The target was adenosylmethionine decarboxylase from the DPANN group.

Target sequence: MKMGMGTHLLVNLYGCPVELLKKSKLVLKLLNETVKEAKLHKVGESEHQFKPYGATAFVLLAESHISIHTWPEKNGMAALDIFTCGKEGDAYEAFKVLTKKFKPTKIEIKRVKR

Starting minibinder: PSEEDAREVLEPMMRKNEDGTVTIDMPQGVPEARERLLGDDAPPSEVYDELADVLPDIFDYGESGSEADEQRAIRSLLRNVARYKRRAARRNQ

All structures and binding effects here were computed rather than measured, and may be mistaken.

The first step combined V22A and A52L, with no effect on affinity expected. Binder Leu52 reached target Phe95 as well as Lys96. The pose shifted, and the backbone hydrogen bond to target Ile109 passed from binder position 22 to Ile24, which let go of target Ile107. Gains and losses may have cancelled, and the starting sequence remained the working design.

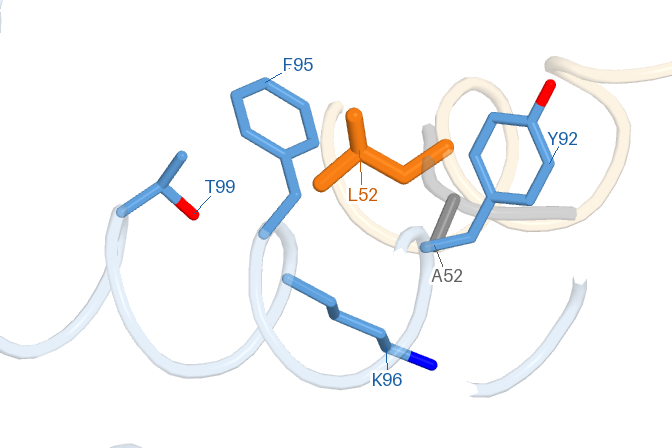
A52L is shown near target Tyr92, Phe95, Lys96 and Thr99, with the old side chain gray, the new one orange and target residues blue. These views use one predicted model apiece and draw its polar contacts as dashes; the text goes by what most predictions agree on, which may be fewer bonds.

Next, D19A with L55K made predicted binding far worse, and the binder could not be placed reliably. Its Asp19 had only grazed target Lys110, whereas its Leu55, in the third helix, had rested against target Tyr92, Phe95 and Ile109. Burying a charge in that hydrophobic patch was probably costly, though the edits were not separated.

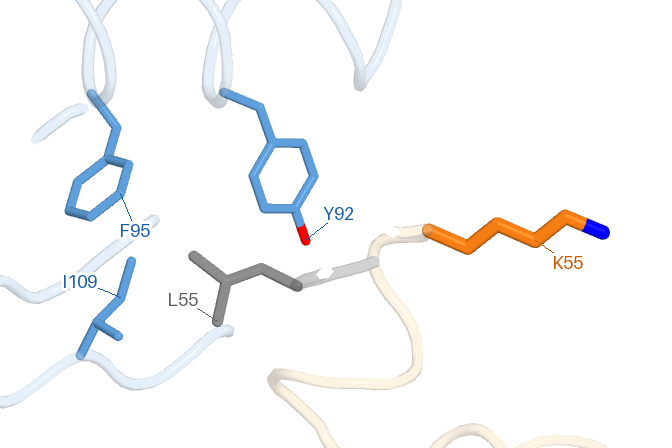
L55K is overlaid on the earlier pose beside target Tyr92, Phe95 and Ile109.

The binder carrying L55Y and F59P was predicted to fall far short of the working design, again without a dependable pose. Binder Phe59 had covered target Tyr92, Ile109, Lys110 and Arg111, with a backbone hydrogen bond to the last. Proline removes the aromatic ring and tends to break helices, while tyrosine might have crowded position 55.

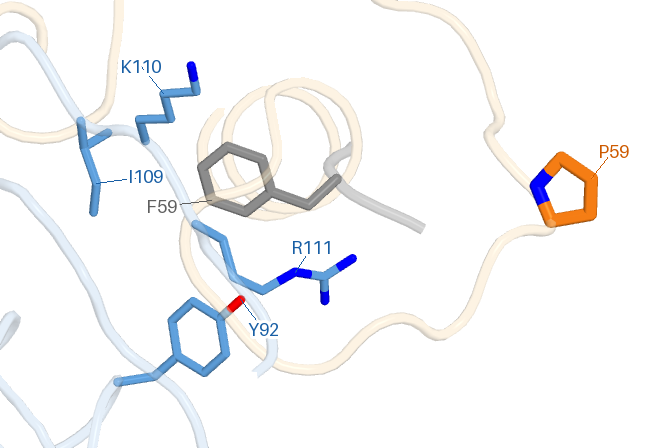
F59P is overlaid on the earlier pose beside target Tyr92, Ile109, Lys110 and Arg111.

T21S left modelled binding essentially unchanged. In the binder's second strand, Thr21 had leaned on target Glu108, and serine met target Lys110 instead. Either small hydroxyl side chain seemed to suit this charged surface, and the edit was not kept.

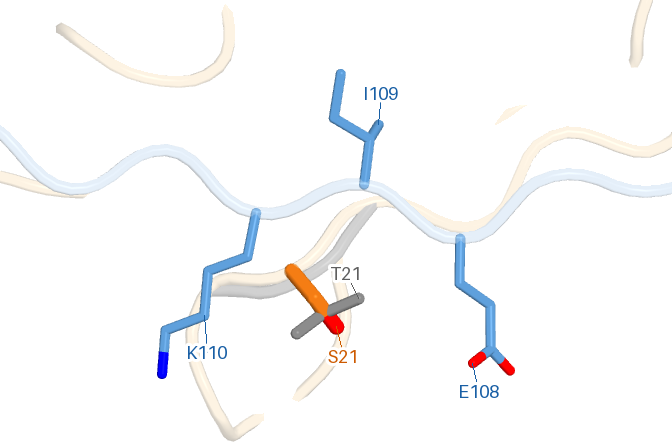
T21S is shown with target Glu108, Ile109 and Lys110.

After D53N and F59L, predicted binding deteriorated. Binder Asn53 gained a hydrogen bond to target Lys96, but binder Asp49 lost its salt bridge to that lysine. The smaller Leu59 still touched target Ile109 and Arg111, while giving up Tyr92, Lys110 and the hydrogen bond to Arg111.

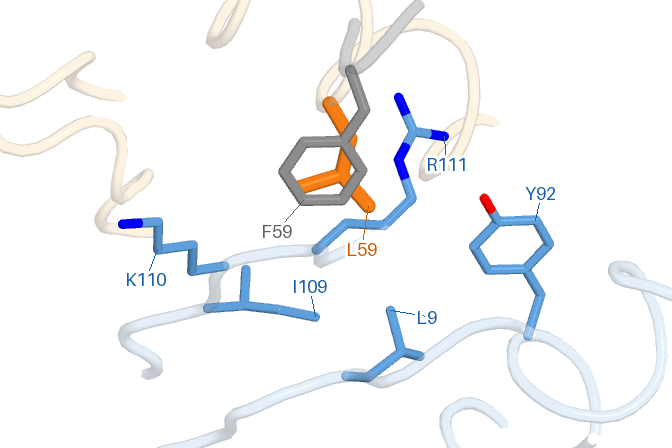
F59L is shown among target Leu9, Tyr92, Ile109, Lys110 and Arg111.

For D25N with F59L, the expected effect on affinity was detrimental. Binder Asn25 settled against target Lys106, and Leu59 retained target Tyr92 this time, yet again lacked the Lys110 contact and Arg111 hydrogen bond. Two setbacks sharing F59L suggested that a broad ring filled this site better, although that edit was never tried alone.

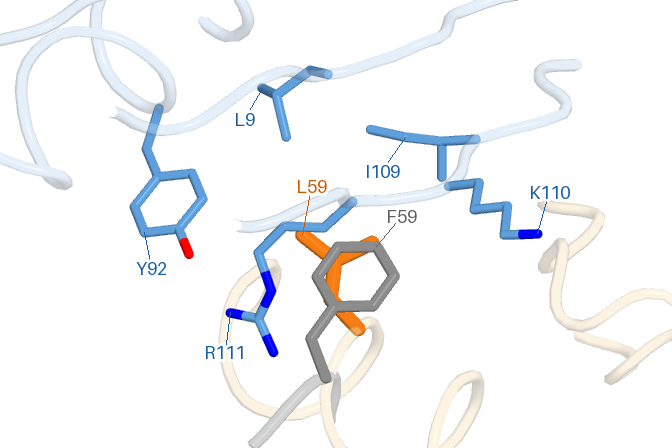
F59L, here paired with D25N, is shown near target Tyr92, Ile109, Lys110 and Arg111.

L55Q alone made the binder far worse in predicted binding and left no trustworthy pose. Glutamine is close to leucine in size but polar, so this step implied that target Tyr92, Phe95 and Ile109 needed a nonpolar partner.

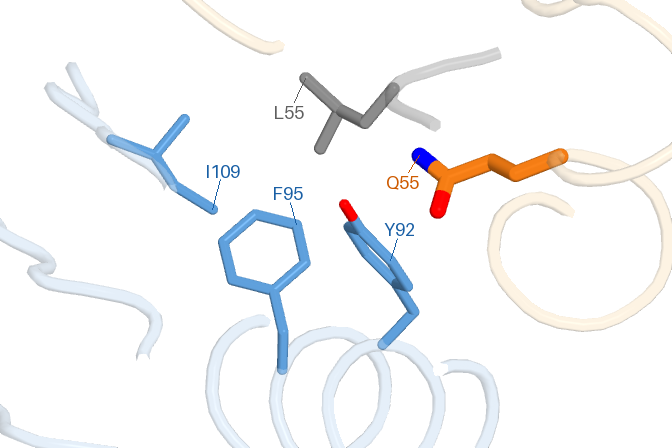
L55Q is overlaid on the earlier pose facing target Tyr92, Phe95 and Ile109.

With Y48W and L55Y, the binder greatly underperformed the working design in computed binding. Binder Tyr48 had lain against target Thr99 and Lys100, but tryptophan found no lasting contact. Of leucine's former target partners, binder Tyr55 kept only Phe95. Either larger side chain may have fitted poorly.

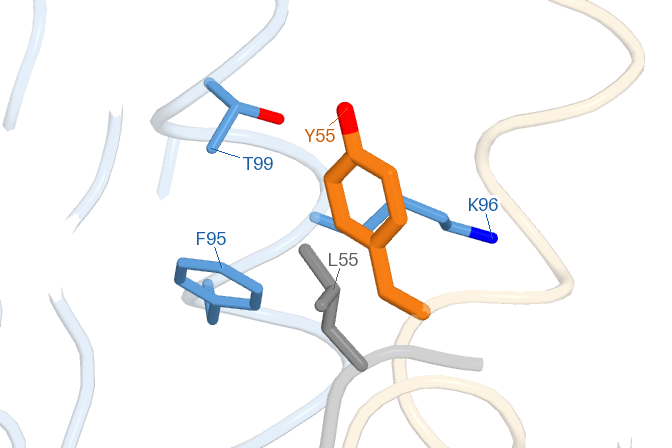
L55Y is shown near target Phe95, Lys96 and Thr99, with the old binder overlaid on the new pose.

S45Y left predicted binding about the same. Binder Ser45 had only brushed target Lys100, and tyrosine made no stable contact. The pose moved, adding salt bridges to target Glu108 and Lys110 while losing the original backbone bonds to Ile107 and Ile109, apparently an even trade.

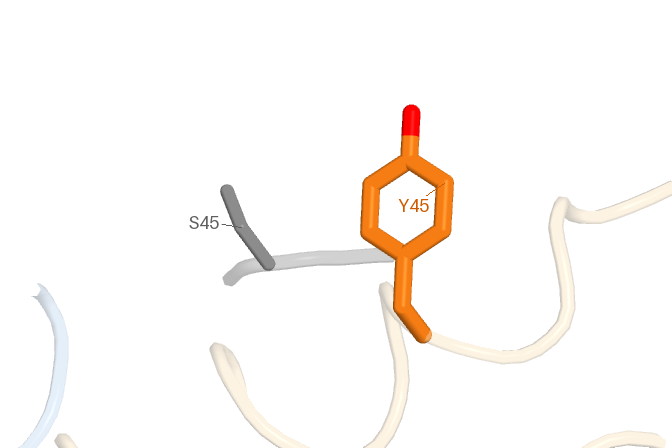
S45Y is shown with the old binder overlaid on the new pose and no target residue close enough to draw.

Following D19G and L55K, modelled binding deteriorated sharply, and no reliable pose emerged. Whether the binder's loop carried alanine or glycine at position 19, the result was alike, pointing to Lys55 against the hydrophobic patch as the likelier cause. The working design was still the starting sequence.

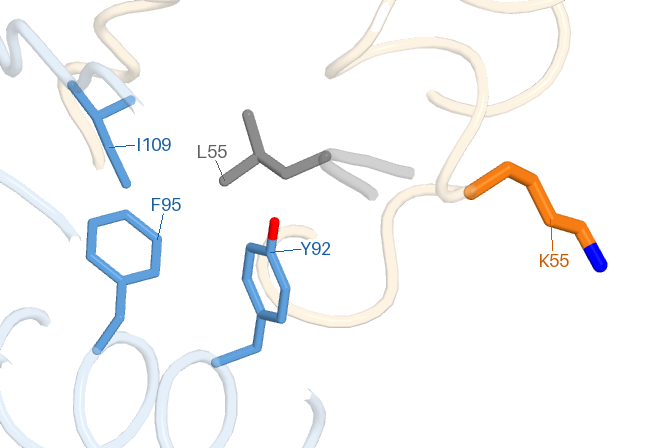
L55K, here paired with D19G, is overlaid on the earlier pose near target Tyr92, Phe95 and Ile109.

The predicted effect of T23L on affinity was unfavorable. Binder Thr23 had skimmed target Lys106, Ile107 and Glu108, and leucine pressed against Glu108. The contacts did not explain the loss, though threonine's polarity and preference for strands may have mattered.

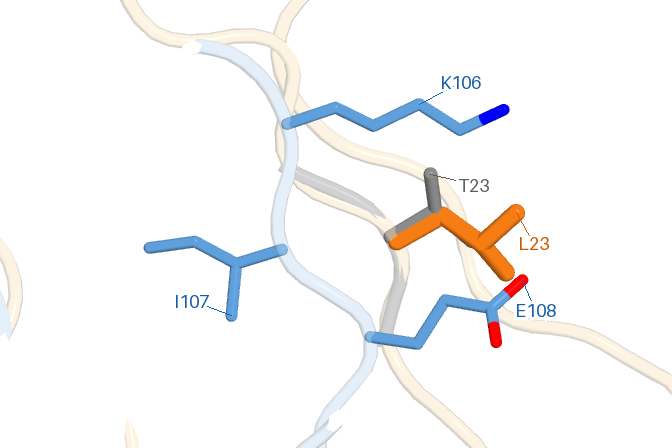
T23L is shown opposite target Lys106, Ile107 and Glu108.

T21S with Y61W was predicted to make the binder bind better, and both edits entered the working design. Binder Ser21 touched and hydrogen-bonded to target Lys110. In a shifted pose, binder Arg15 and Asp19 formed salt bridges with target Glu108 and Lys110, respectively, and binder Ile24 left target Ile107 to take over the backbone bond to Ile109. Because T21S alone had been neutral, binder Trp61 probably contributed, perhaps indirectly, since neither tyrosine nor tryptophan there held a steady target contact.

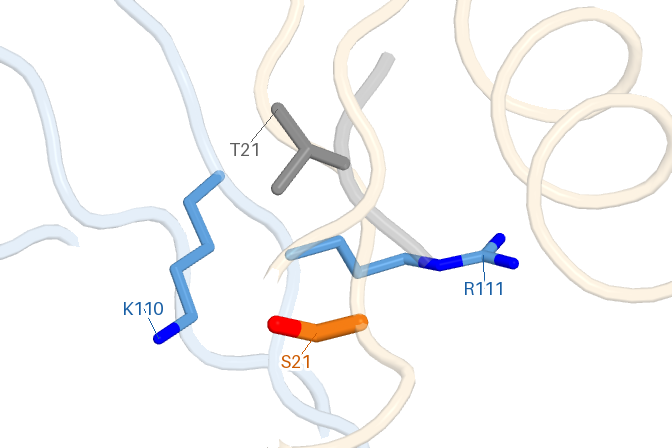
T21S is shown near target Lys110 and Arg111, with the old binder overlaid on the new pose.

Carrying Y48H, the binder outperformed the working design in predicted binding and replaced it. In the preceding pose, binder Tyr48 had touched target Ile107 and hydrogen-bonded to the backbone of Thr105 and Lys106. Histidine lay against target Thr99 instead. The pose moved again, restoring the backbone bond between binder Val22 and target Ile109 while shedding the two recent salt bridges and the serine hydrogen bond. The smaller ring may have let the strands pair more comfortably.

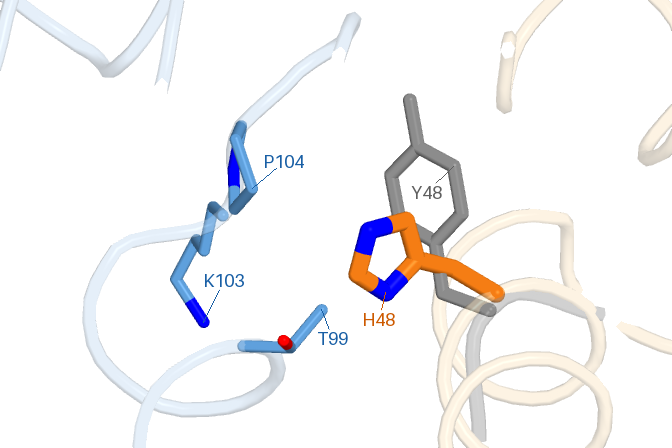
Y48H is shown near target Thr99, Lys103 and Pro104, with the old binder overlaid on the new pose.

I24V with D49I weakened computed binding. Binder Val24 kept the backbone bond to target Ile107 and also nestled against it, but binder Ile49 lost aspartate's contact with target Lys100. As the pose shifted, binder Ala52 also left target Thr99 and Lys100. Removing an acid beside a lysine might have loosened the helix's hold, though neither edit was isolated.

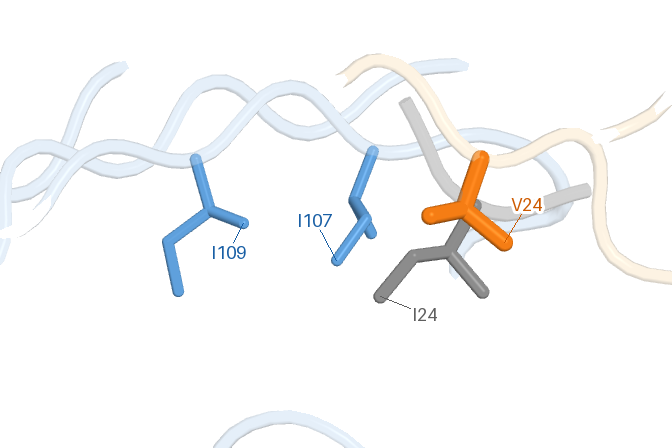
I24V is shown beside target Ile107 and Ile109.

Predicted binding after D53N remained comparable, and the edit was dropped. The salt bridge from binder Asp53 to target Lys100 became a hydrogen bond, suggesting that a neutral polar partner sufficed.

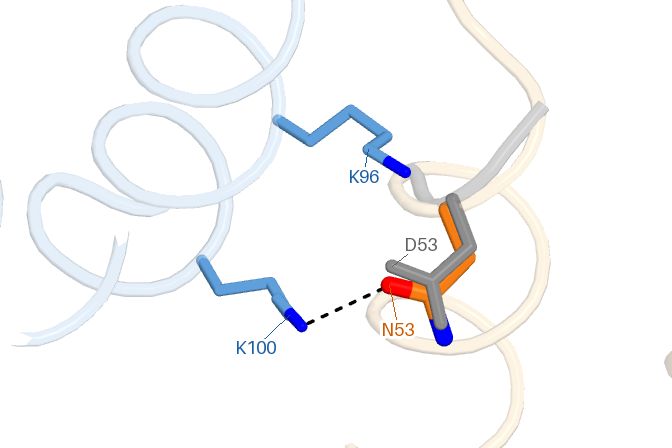
D53N is shown with target Lys96 and Lys100.

For P31D with H48Y, the expected effect on affinity was detrimental. Binder position 31 had no persistent target contact before or after. The restored tyrosine reached target Phe95 and Ile107 as well as Thr99, but the pose shifted, regaining the salt bridges to target Glu108 and Lys110 and breaking the bond between binder Val22 and target Ile109. This mirrored the Y48H step and suggested that histidine fitted better, though P31D could have contributed.

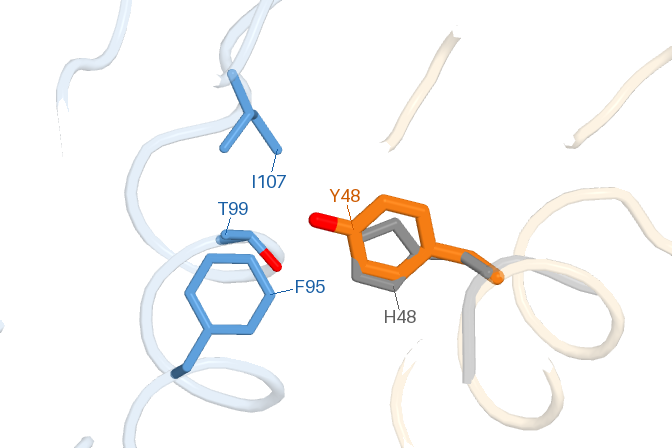
H48Y is shown near target Phe95, Thr99 and Ile107, with the old binder overlaid on the new pose.

P27K strengthened predicted binding and was kept. Binder Pro27 had simply rested on target Thr105, whereas lysine formed a backbone-to-backbone hydrogen bond with it. Proline lacks an amide hydrogen, so the gain plausibly came from the backbone rather than the added charge.

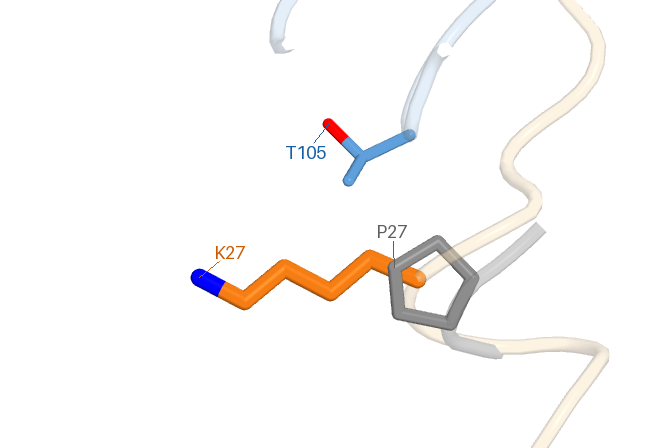
P27K is shown beside target Thr105.

The best design carried T21S, P27K, Y48H and Y61W. It was predicted to bind far better than the start, with a confidently modelled interface.

Final sequence: PSEEDAREVLEPMMRKNEDGSVTIDMKQGVPEARERLLGDDAPPSEVHDELADVLPDIFDWGESGSEADEQRAIRSLLRNVARYKRRAARRNQ

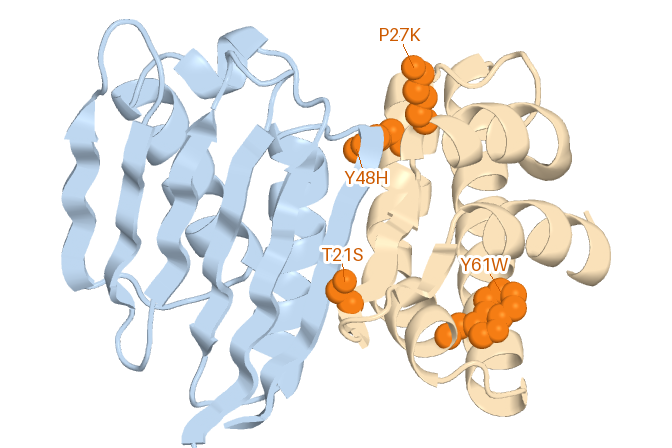
The final complex is shown with the target pale blue, the binder pale orange and the side chains changed by T21S, P27K, Y48H and Y61W as orange spheres.

For this target, the predictions favored a binder that paired with a target strand and laid a helix alongside it. Binder Val22 and Ile24 made backbone bonds to target Ile109 and Ile107, and binder Met26 and Lys27 continued the pairing at target Thr105, where a free backbone amide at position 27 seemed helpful. The helix appeared to need an aliphatic Leu55, finally against target Phe95, Thr99 and Ile107, and an aromatic Phe59 across target Tyr92 and Ile109 through Arg111.

Around that core, the predictions favored a compact binder His48 near target Thr99, Lys103 and Pro104, a small polar Thr23 on the binder's strand, and binder Ser21 together with Trp61. Binder acids met target bases, Asp53 with Lys100 and both Asp60 and Glu63 with Arg111, although asparagine served about as well at 53. The clearest things to avoid were a polar residue at binder position 55 and leucine at 23. Paired edits also cautioned against charge or bulk at 55, losing the aromatic ring at 59, a larger ring at 48 and a hydrophobic residue at 49.